# A nanobody against a MarR-family regulator, loop by loop

Target, a DNA-binding transcriptional regulator of the MarR family from *Brevundimonas*: MAYDATTGAAPRRSRRRNALLEALELFRAADPNVRLSTVLAFLYLCENEGFCISELAAASGMTLATASRASRSLIAPGAPGALAPALGLAELRPLGKVRALHLSPAGRDLRDRLDATIVQATTII

Starting binder, a nanobody: QVQLVESGGGSVQAGGSLRLSCAASGYTDRIIYMGWFRQAPGKEREGVAALRAFVGITYYADSVKGRFTVSLDNAKNTVYLQMNSLKPEDTALYYCAASRRHISSPLRPEEYDYWGQGTQVTVSA

This is the structural model for those sequences.
């Protein structure tokens, strides 16, 4: 690999599918109009299951209203409080007077596919 | 970054009471758990009491149940440990700890990322 000393430019990255694009395409396949807040809420849940909505808001820096909307978009269609299109990637379990978010089987499958995409990528962007 | 400062330690006779305080600063709105731990000379650090801040759930070691109470003052970002009916066996260096993640074992010190410097409690017979 030869540097072009006259411009100071690094070698150009070859054009390939990147991990970020492929990961976002997996979310778009689930919902073509998915909100970024819903994507982020899911990823925070992948990092640490068991948050209640207030804790998700705290961990992610979302407002409570945004975290609530994102959570309701992640639970099963027809579940109490679900916000269409509800993706079925999470489920609510009782935790005292509140409910905590956990990955559903579909959510766990998506997490595993995201992991595989990132581990197998030749570039991230 | 979270900073924790303990205070309220001291010497007391068996049967007495003390109240420990832990003032938290820096990004405190993201703290999910606060815990109290203790370490006697030559022993491993052990969990005493913990609080899941957003939901108010408390956890206690069996050895302190009914005698110690953990509580939170959100306005002051301060967690308290009220210690009643103190025994010589409670003599230890007491530490405050915090986590910004959901944890499954709130009385295990390995789960916590942020620690104070400790405050000494000495209970004489």
């Amino acid at each position: 690999m030869a540097y072009d000393a006259t411009t100071g430019a690094a070698p150009r990255r070859s054009r390939r599918r990147n991990a970020l694009l492929e990961a976002l395409e997996l979310f778009r396949a689930a919902d073509p109009n998915v909100r970024l807040s819903t994507v982020l809420a899911f990823l925070y849940l992948c990092e640490n299951e068991g948050f209640c909505i207030s804790e998700l808001a705290a961990a992610s820096g979302m407002t409570l209203a945004t975290a609530s909307r994102a959570s309701r978009s992640l639970i099963a269609p027809g579940a109490p409080g679900a916000l269409a299109p509800a993706l079925g990637l999470a489920e609510l379990r009782p935790l005292g007077k509140v409910r905590a978010l956990h990955l559903s089987p579909a959510g766990r499958d998506l997490r595993d596919r995201l992991d595989a995409t990132i581990v197998q990528a030749t570039t991230i962007i | 970054q979270v900073q924790l400062v303990e205070s309220g330690g001291g010497s007391v006779q068996a049967g007495g009471s003390l109240r420990l305080s832990c003032a938290a600063s820096g990004y405190t709105d993201r703290i999910i758990y606060m815990g109290w731990f203790r370490q006697a000379p030559g022993k491993e650090r052990e969990g005493v009491a913990a609080l899941r801040a957003f939901v108010g759930i408390t956890y206690y070691a069996d050895s302190v149940k009914g005698r110690f109470t953990v509580s939170l003052d959100n306005a002051k970002n301060t967690v308290y440990l009220q210690m009643n009916s103190l025994k010589p066996e409670d003599t230890a260096l007491y530490y405050c700890a915090a986590s910004r993640r959901h944890i499954s074992s709130p009385l295990r010190p390995e789960e916590y990322d942020y620690w104070g410097q400790g405050t000494q409690v000495t209970v004489s017979a």

The sequence shown for the target may be one domain of the full protein. Both chains are numbered sequentially from their first residue, so the nanobody numbers do not follow an antibody scheme.

The site is a compact, mixed surface on the target. A loop, N48 to C52, offers polar groups, exposed backbone and the aromatic ring of F51. Beside it, a helix brings S54 and the negatively charged E55, then the small residues A58, A59 and S60. L95 and V98, on strands, add a greasy edge. Nothing here has been measured at the bench: a predictive model supplies both the structures and the verdict on each mutation.

The model does not place the starting nanobody on the target with any confidence, so its contacts cannot be read at the outset. It is the first working design.

## CDR1, CDR2 and CDR3 around the patch

The first mutant combines I32V in CDR1, R52Q in CDR2 and R101G in CDR3. On the matter of this trio, predicted binding suffers, and the working design stays as it was. I32V shortens a greasy side chain, R52Q replaces a positive charge with a neutral polar group, and R101G removes a side chain entirely. Neither the old nor the new pose is reliable, so the contacts cannot say which change matters.

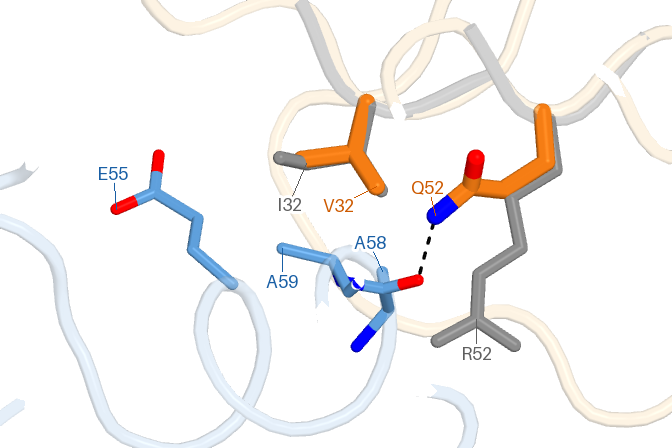
Close-up of R52Q and I32V, with the old binder laid onto the new pose: old side chains gray, new ones orange, and target residues E55, A58 and A59 blue. The close-ups each come from a single predicted structure, whose polar contacts are dashed; the text counts only contacts that most of the models share.

The next mutant carries D29L in CDR1 with R52K and I57M in CDR2. Bottom line on the three together: poorer predicted binding, and they are not kept. D29L trades a negative charge for a greasy side chain, R52K keeps the positive charge on a differently shaped group, and I57M swaps a branched side chain for a flexible one. Again there is no trustworthy pose before or after, and the loss cannot be divided among them.

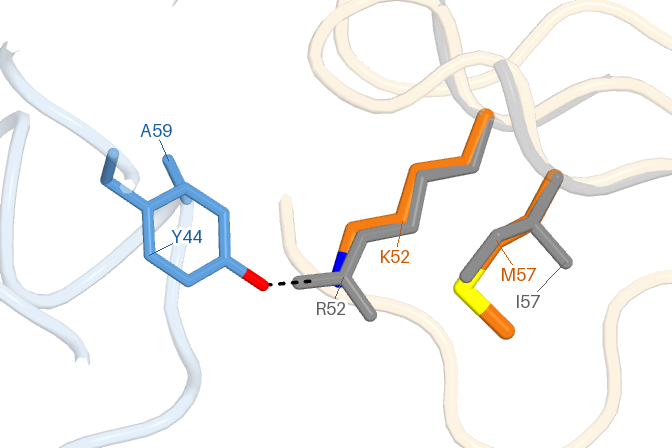
Close-up of R52K and I57M, with the old binder laid onto the new pose and target residues Y44 and A59 drawn.

R52I tests the CDR2 arginine by itself. When it is introduced into the working design, binding to the target is predicted to weaken, so R52 remains. Isoleucine is greasy and uncharged, and losing the positive charge may be what hurts. That is only an inference, since neither version has a dependable pose to show what residue 52 meets.

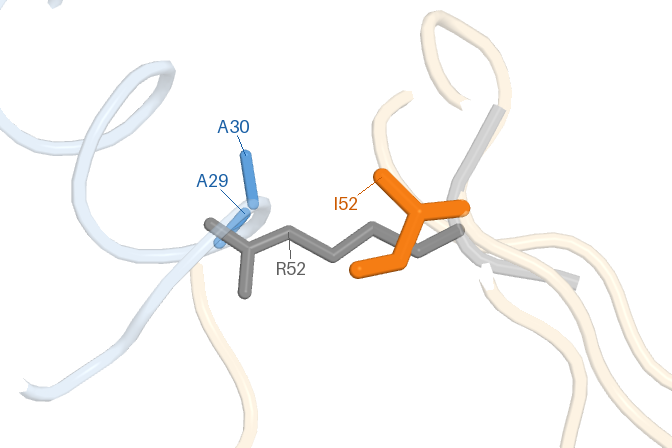
Close-up of R52I, with the old binder laid onto the new pose and target residues A29 and A30 drawn.

Another mutant joins D29N in CDR1 to R52F and F54L in CDR2. On the matter of this combination, binding is predicted to suffer, and the working design is unchanged. D29N removes a negative charge, R52F puts an aromatic ring where the positive charge was, and F54L gives up a ring for a smaller greasy group. With the placement still uncertain on both sides, no single change can be blamed.

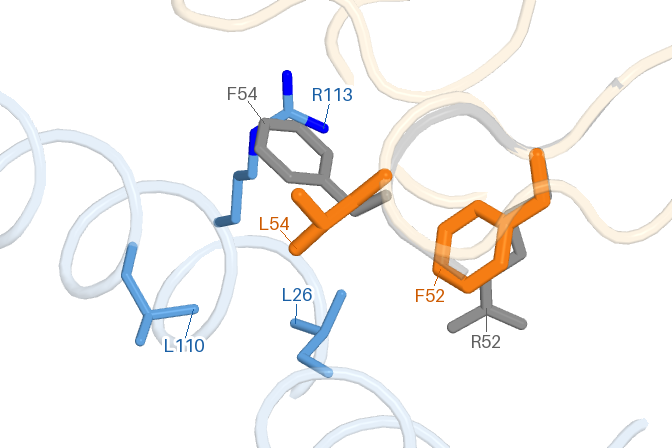
Close-up of R52F and F54L, with the old binder laid onto the new pose and target residues L26, L110 and R113 drawn.

V55M in CDR2 comes with R101S in CDR3. Bottom line on the pair: poorer binding, as the model sees it, and neither mutation is carried forward. V55M lengthens a compact greasy side chain, while R101S exchanges a long charged one for a short polar one. The poses are too uncertain to explain the result or to separate the two.

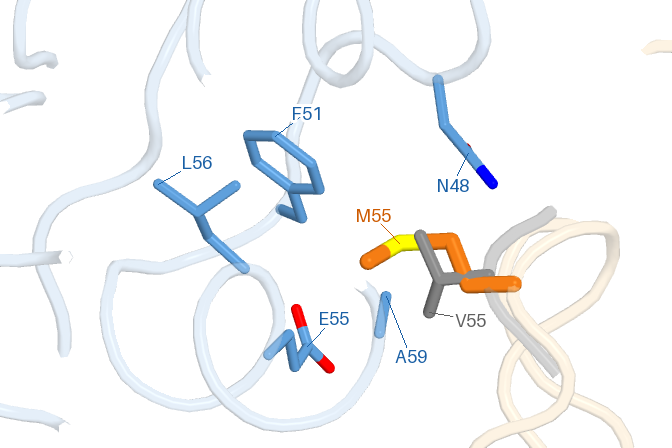
Close-up of V55M, with the old binder laid onto the new pose and target residues N48, F51, E55, L56 and A59 drawn.

## CDR2 beside the helix and strands

Two neighbours in CDR2 change together: A53M and F54H. When they are introduced into the working design, predicted binding is improved, and both are carried forward. The starting pose gave no reliable contacts at either position. Now H54 hydrogen-bonds to the target's S54 and rests against S54 and E55, whereas M53 has no lasting contact. Histidine's polar ring plausibly suits this polar stretch of helix better than phenylalanine's greasy one, but the two mutations arrive together and the gain cannot be assigned to either.

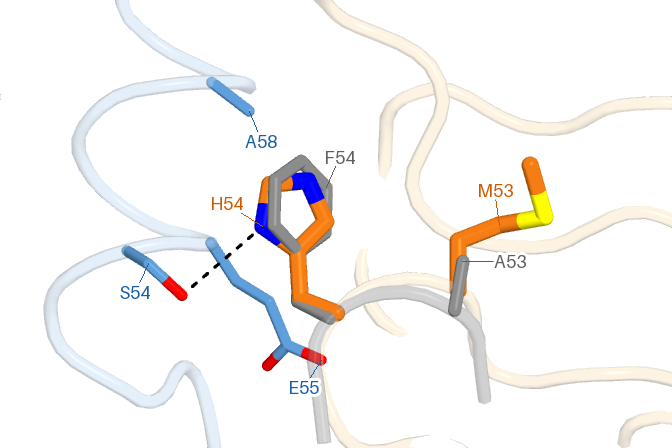
Close-up of F54H and A53M, with target residues S54, E55 and A58 drawn.

The new working design has readable contacts, and the next mutant alters three of the residues involved: R52K and I57V in CDR2, and R101G in CDR3. On the matter of this trio, predicted binding suffers badly, and the mutations are dropped. Beforehand, R52's side chain hydrogen-bonds to the backbone of G50 and forms a salt bridge with E55. I57 lightly meets L95, and R101 lightly meets N48 and F51. Afterwards the model no longer settles on a reliable pose. Lysine keeps the charge, so charge alone may not replace what arginine does here, though the other two changes could share the blame.

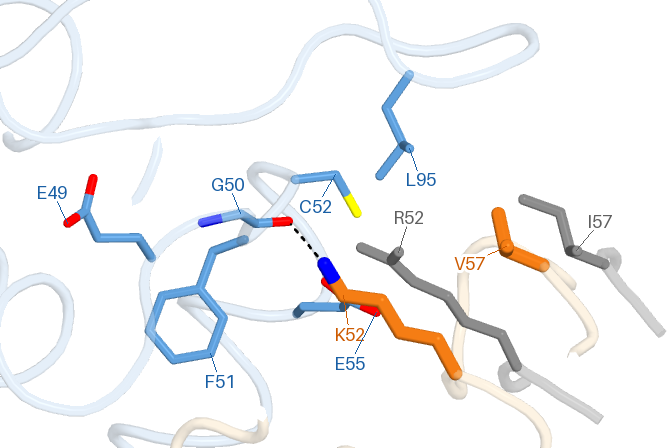
Close-up of R52K and I57V, with target residues E49, G50, F51, C52, E55 and L95 drawn.

V55T changes a single CDR2 residue. Bottom line: predicted binding is essentially unaffected, and V55 stays. The valine has only glancing contact with C52, E55 and V98; the threonine keeps those and adds an equally light one with L95. The two side chains are close in size, which fits the small effect, and the added hydroxyl brings no visible hydrogen bond.

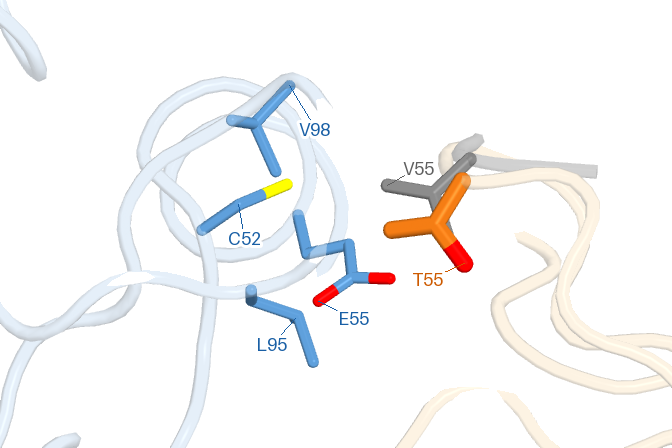
Close-up of V55T, with target residues C52, E55, L95 and V98 drawn.

## CDR3 over the N48–F51 loop

H102V, in CDR3, is made alone. When it is introduced into the working design, binding to the target is predicted to be greatly improved, and V102 is carried forward. H102 lies against N48, G50 and F51, and its side chain hydrogen-bonds to the backbone of E49. V102 gives up that bond but covers the same three residues, while its own backbone hydrogen-bonds to N48. A likely reason for the gain is that a greasy side chain sits more comfortably beside F51 than a polar one.

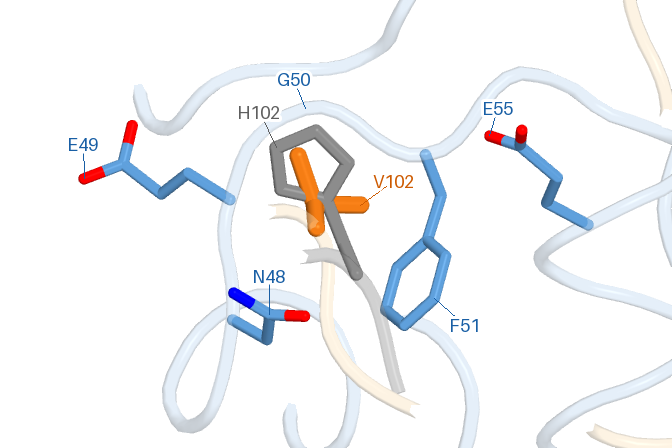
Close-up of H102V, with target residues N48, E49, G50, F51 and E55 drawn.

The next mutant has H54F in CDR2 with V102P and P106S in CDR3. On the matter of this combination, predicted binding suffers heavily, and the working design stands. F54 still lies against S54 and E55 and reaches A58, but the hydrogen bond to S54 is gone. P102 keeps N48 and F51 yet loses both its contact with G50 and the backbone hydrogen bond to N48. Residue 106 makes no lasting contact in either version. The lost hydrogen bonds probably contribute, in shares that cannot be separated.

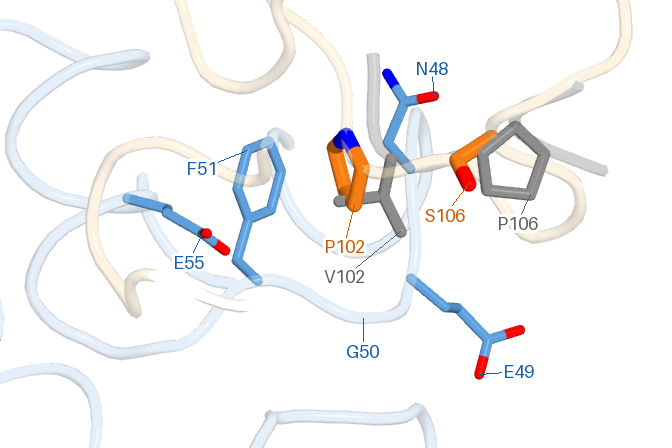
Close-up of V102P and P106S, with target residues N48, E49, G50, F51 and E55 drawn.

H54N in CDR2 is paired with R101S in CDR3. Bottom line on the pair: much poorer predicted binding, so H54 and R101 remain. N54 rests only against E55, without histidine's hydrogen bond to S54 or its contact there. Residue 101 grazes N48 whether arginine or serine. Asparagine is polar but smaller and has no ring, which may explain its reduced reach; the contacts point towards position 54 without proving it.

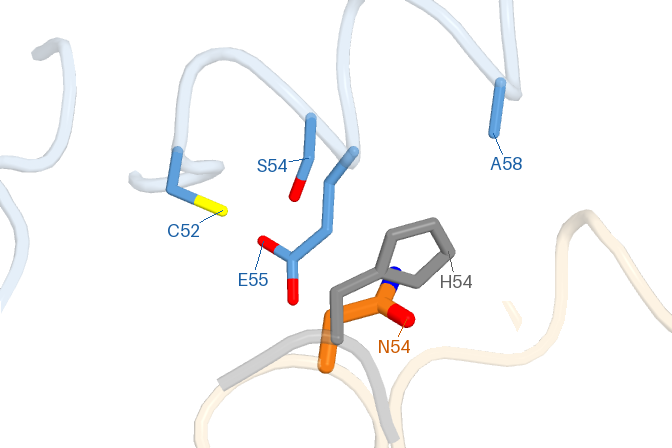
Close-up of H54N, with target residues C52, S54, E55 and A58 drawn.

R101Y isolates the CDR3 arginine. When it is introduced into the working design, predicted binding is left essentially unchanged, and R101 is retained. The arginine only brushes N48, while the tyrosine's aromatic ring lies more firmly against it. That fuller contact brings no predicted gain, and nothing in the pose explains why.

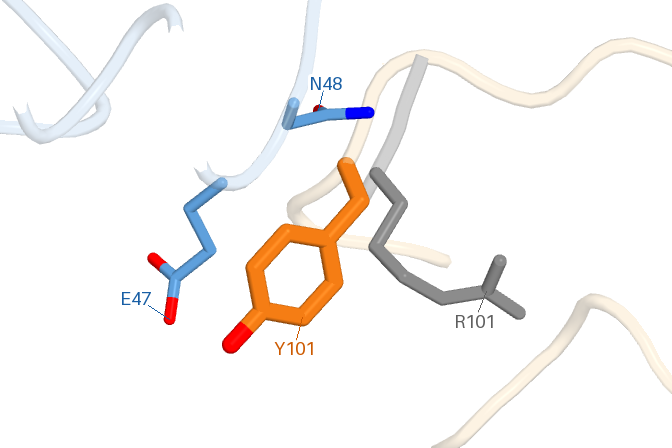
Close-up of R101Y, with target residues E47 and N48 drawn.

V102I adds a little greasy bulk in CDR3. On the matter of this mutation, binding is predicted to suffer, and V102 stays. Isoleucine preserves the backbone hydrogen bond to N48 and the contacts with N48, G50 and F51, and even gains one with E49. The contacts therefore do not account for the loss; the larger side chain may simply fit less well.

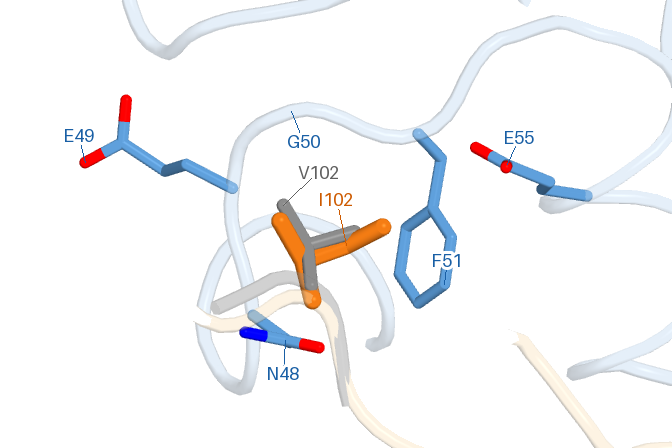
Close-up of V102I, with target residues N48, E49, G50, F51 and E55 drawn.

## CDR1 and CDR2 across helix and strand

I32V returns to CDR1, this time alone. Bottom line: predicted binding is essentially unaffected, and I32 is kept. Isoleucine rests against E55; the shorter valine touches E55 only lightly and grazes F51. Both side chains are greasy and similar in shape, which may be why the exchange is tolerated.

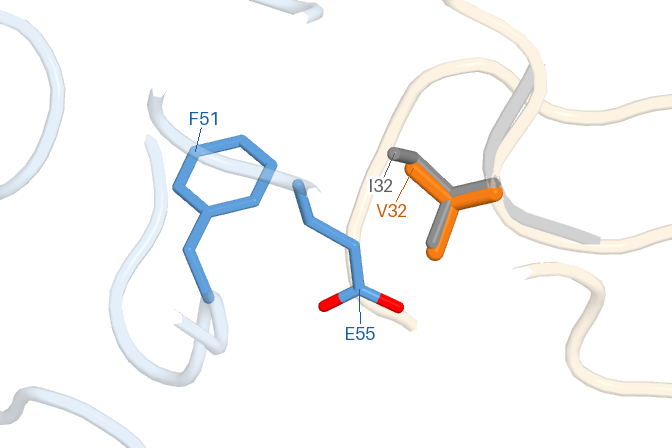
Close-up of I32V, with target residues F51 and E55 drawn.

R52Y replaces the CDR2 arginine alone. When it is introduced into the working design, binding to the target is predicted to weaken greatly, and R52 stays. The arginine hydrogen-bonds to the backbone of G50, forms a salt bridge with E55 and lies along L95. With tyrosine, the model loses its confident placement altogether. Tyrosine is polar and aromatic but carries no positive charge to pair with E55, a probable part of the loss.

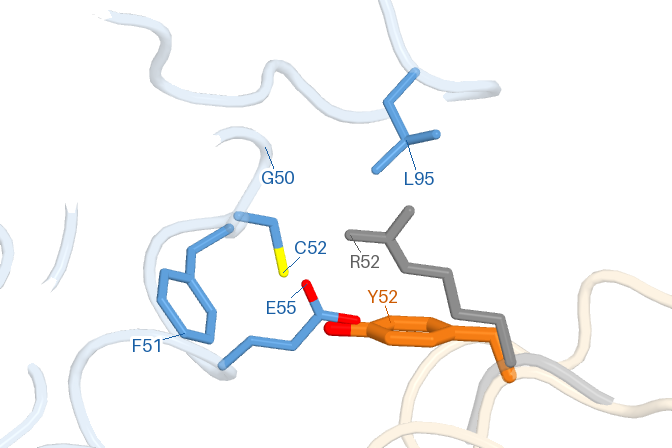
Close-up of R52Y, with the variant laid onto the earlier design's pose and target residues G50, F51, C52, E55 and L95 drawn.

Another mutant brings together D29K in CDR1, V55T in CDR2 and S104E in CDR3. On the matter of this trio, predicted binding improves, and all three are carried forward. Residue 29 touches A58 only lightly as aspartate or lysine. V55 lies against L95 and V98, while T55 keeps only L95. Residue 104 has no lasting contact before or after. The contacts thus do not explain the gain. V55T was neutral alone in an earlier background, but that does not settle how D29K and S104E contribute.

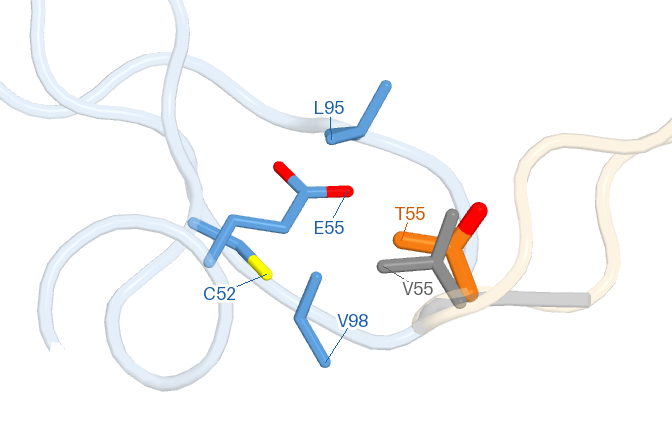
Close-up of V55T, with target residues C52, E55, L95 and V98 drawn.

## The assembled interface

The last working design is the best overall, predicted to bind far better than the start. It carries D29K, A53M, F54H, V55T, H102V and S104E.

Final binder: QVQLVESGGGSVQAGGSLRLSCAASGYTKRIIYMGWFRQAPGKEREGVAALRMHTGITYYADSVKGRFTVSLDNAKNTVYLQMNSLKPEDTALYYCAASRRVIESPLRPEEYDYWGQGTQVTVSA

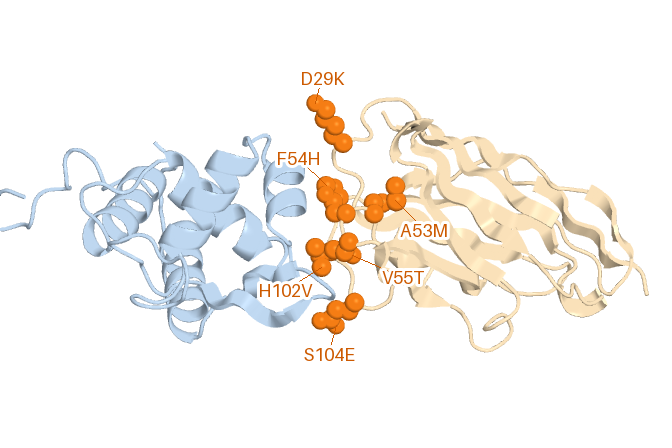
The whole final complex, with the target pale blue, the binder pale orange, and the side chains that differ from the start shown as orange spheres.

## What this target wants from a binder

The predictions favor arginine at position 52, where it can serve the backbone of G50, the charge of E55 and the side of L95 together. Isoleucine and tyrosine each fail there alone; glutamine, lysine and phenylalanine appear only in losing combinations.

At 102 they favor valine: compact, greasy, and bonded through its backbone to N48. Histidine and isoleucine are each predicted to be worse, and proline belongs to a mutant that loses heavily. At 54, histidine looks best suited to S54 and E55, though every exchange there came with other changes.

Around these, the binder's R30 hydrogen-bonds to the backbone of A59, and I57 lies against L95. R30 was never varied, and I57 only alongside other mutations, so their importance is untested. Position 32 accepts isoleucine or valine, and 101 accepts arginine or tyrosine. Position 55 tolerates valine or threonine, while the benefit of K29 and E104 remains unassigned.

What to avoid, on these predictions, is giving up arginine's charge near E55 or adding bulk at 102. More contact is not a reliable guide by itself: I102 and Y101 both gain some, and neither is predicted to bind better.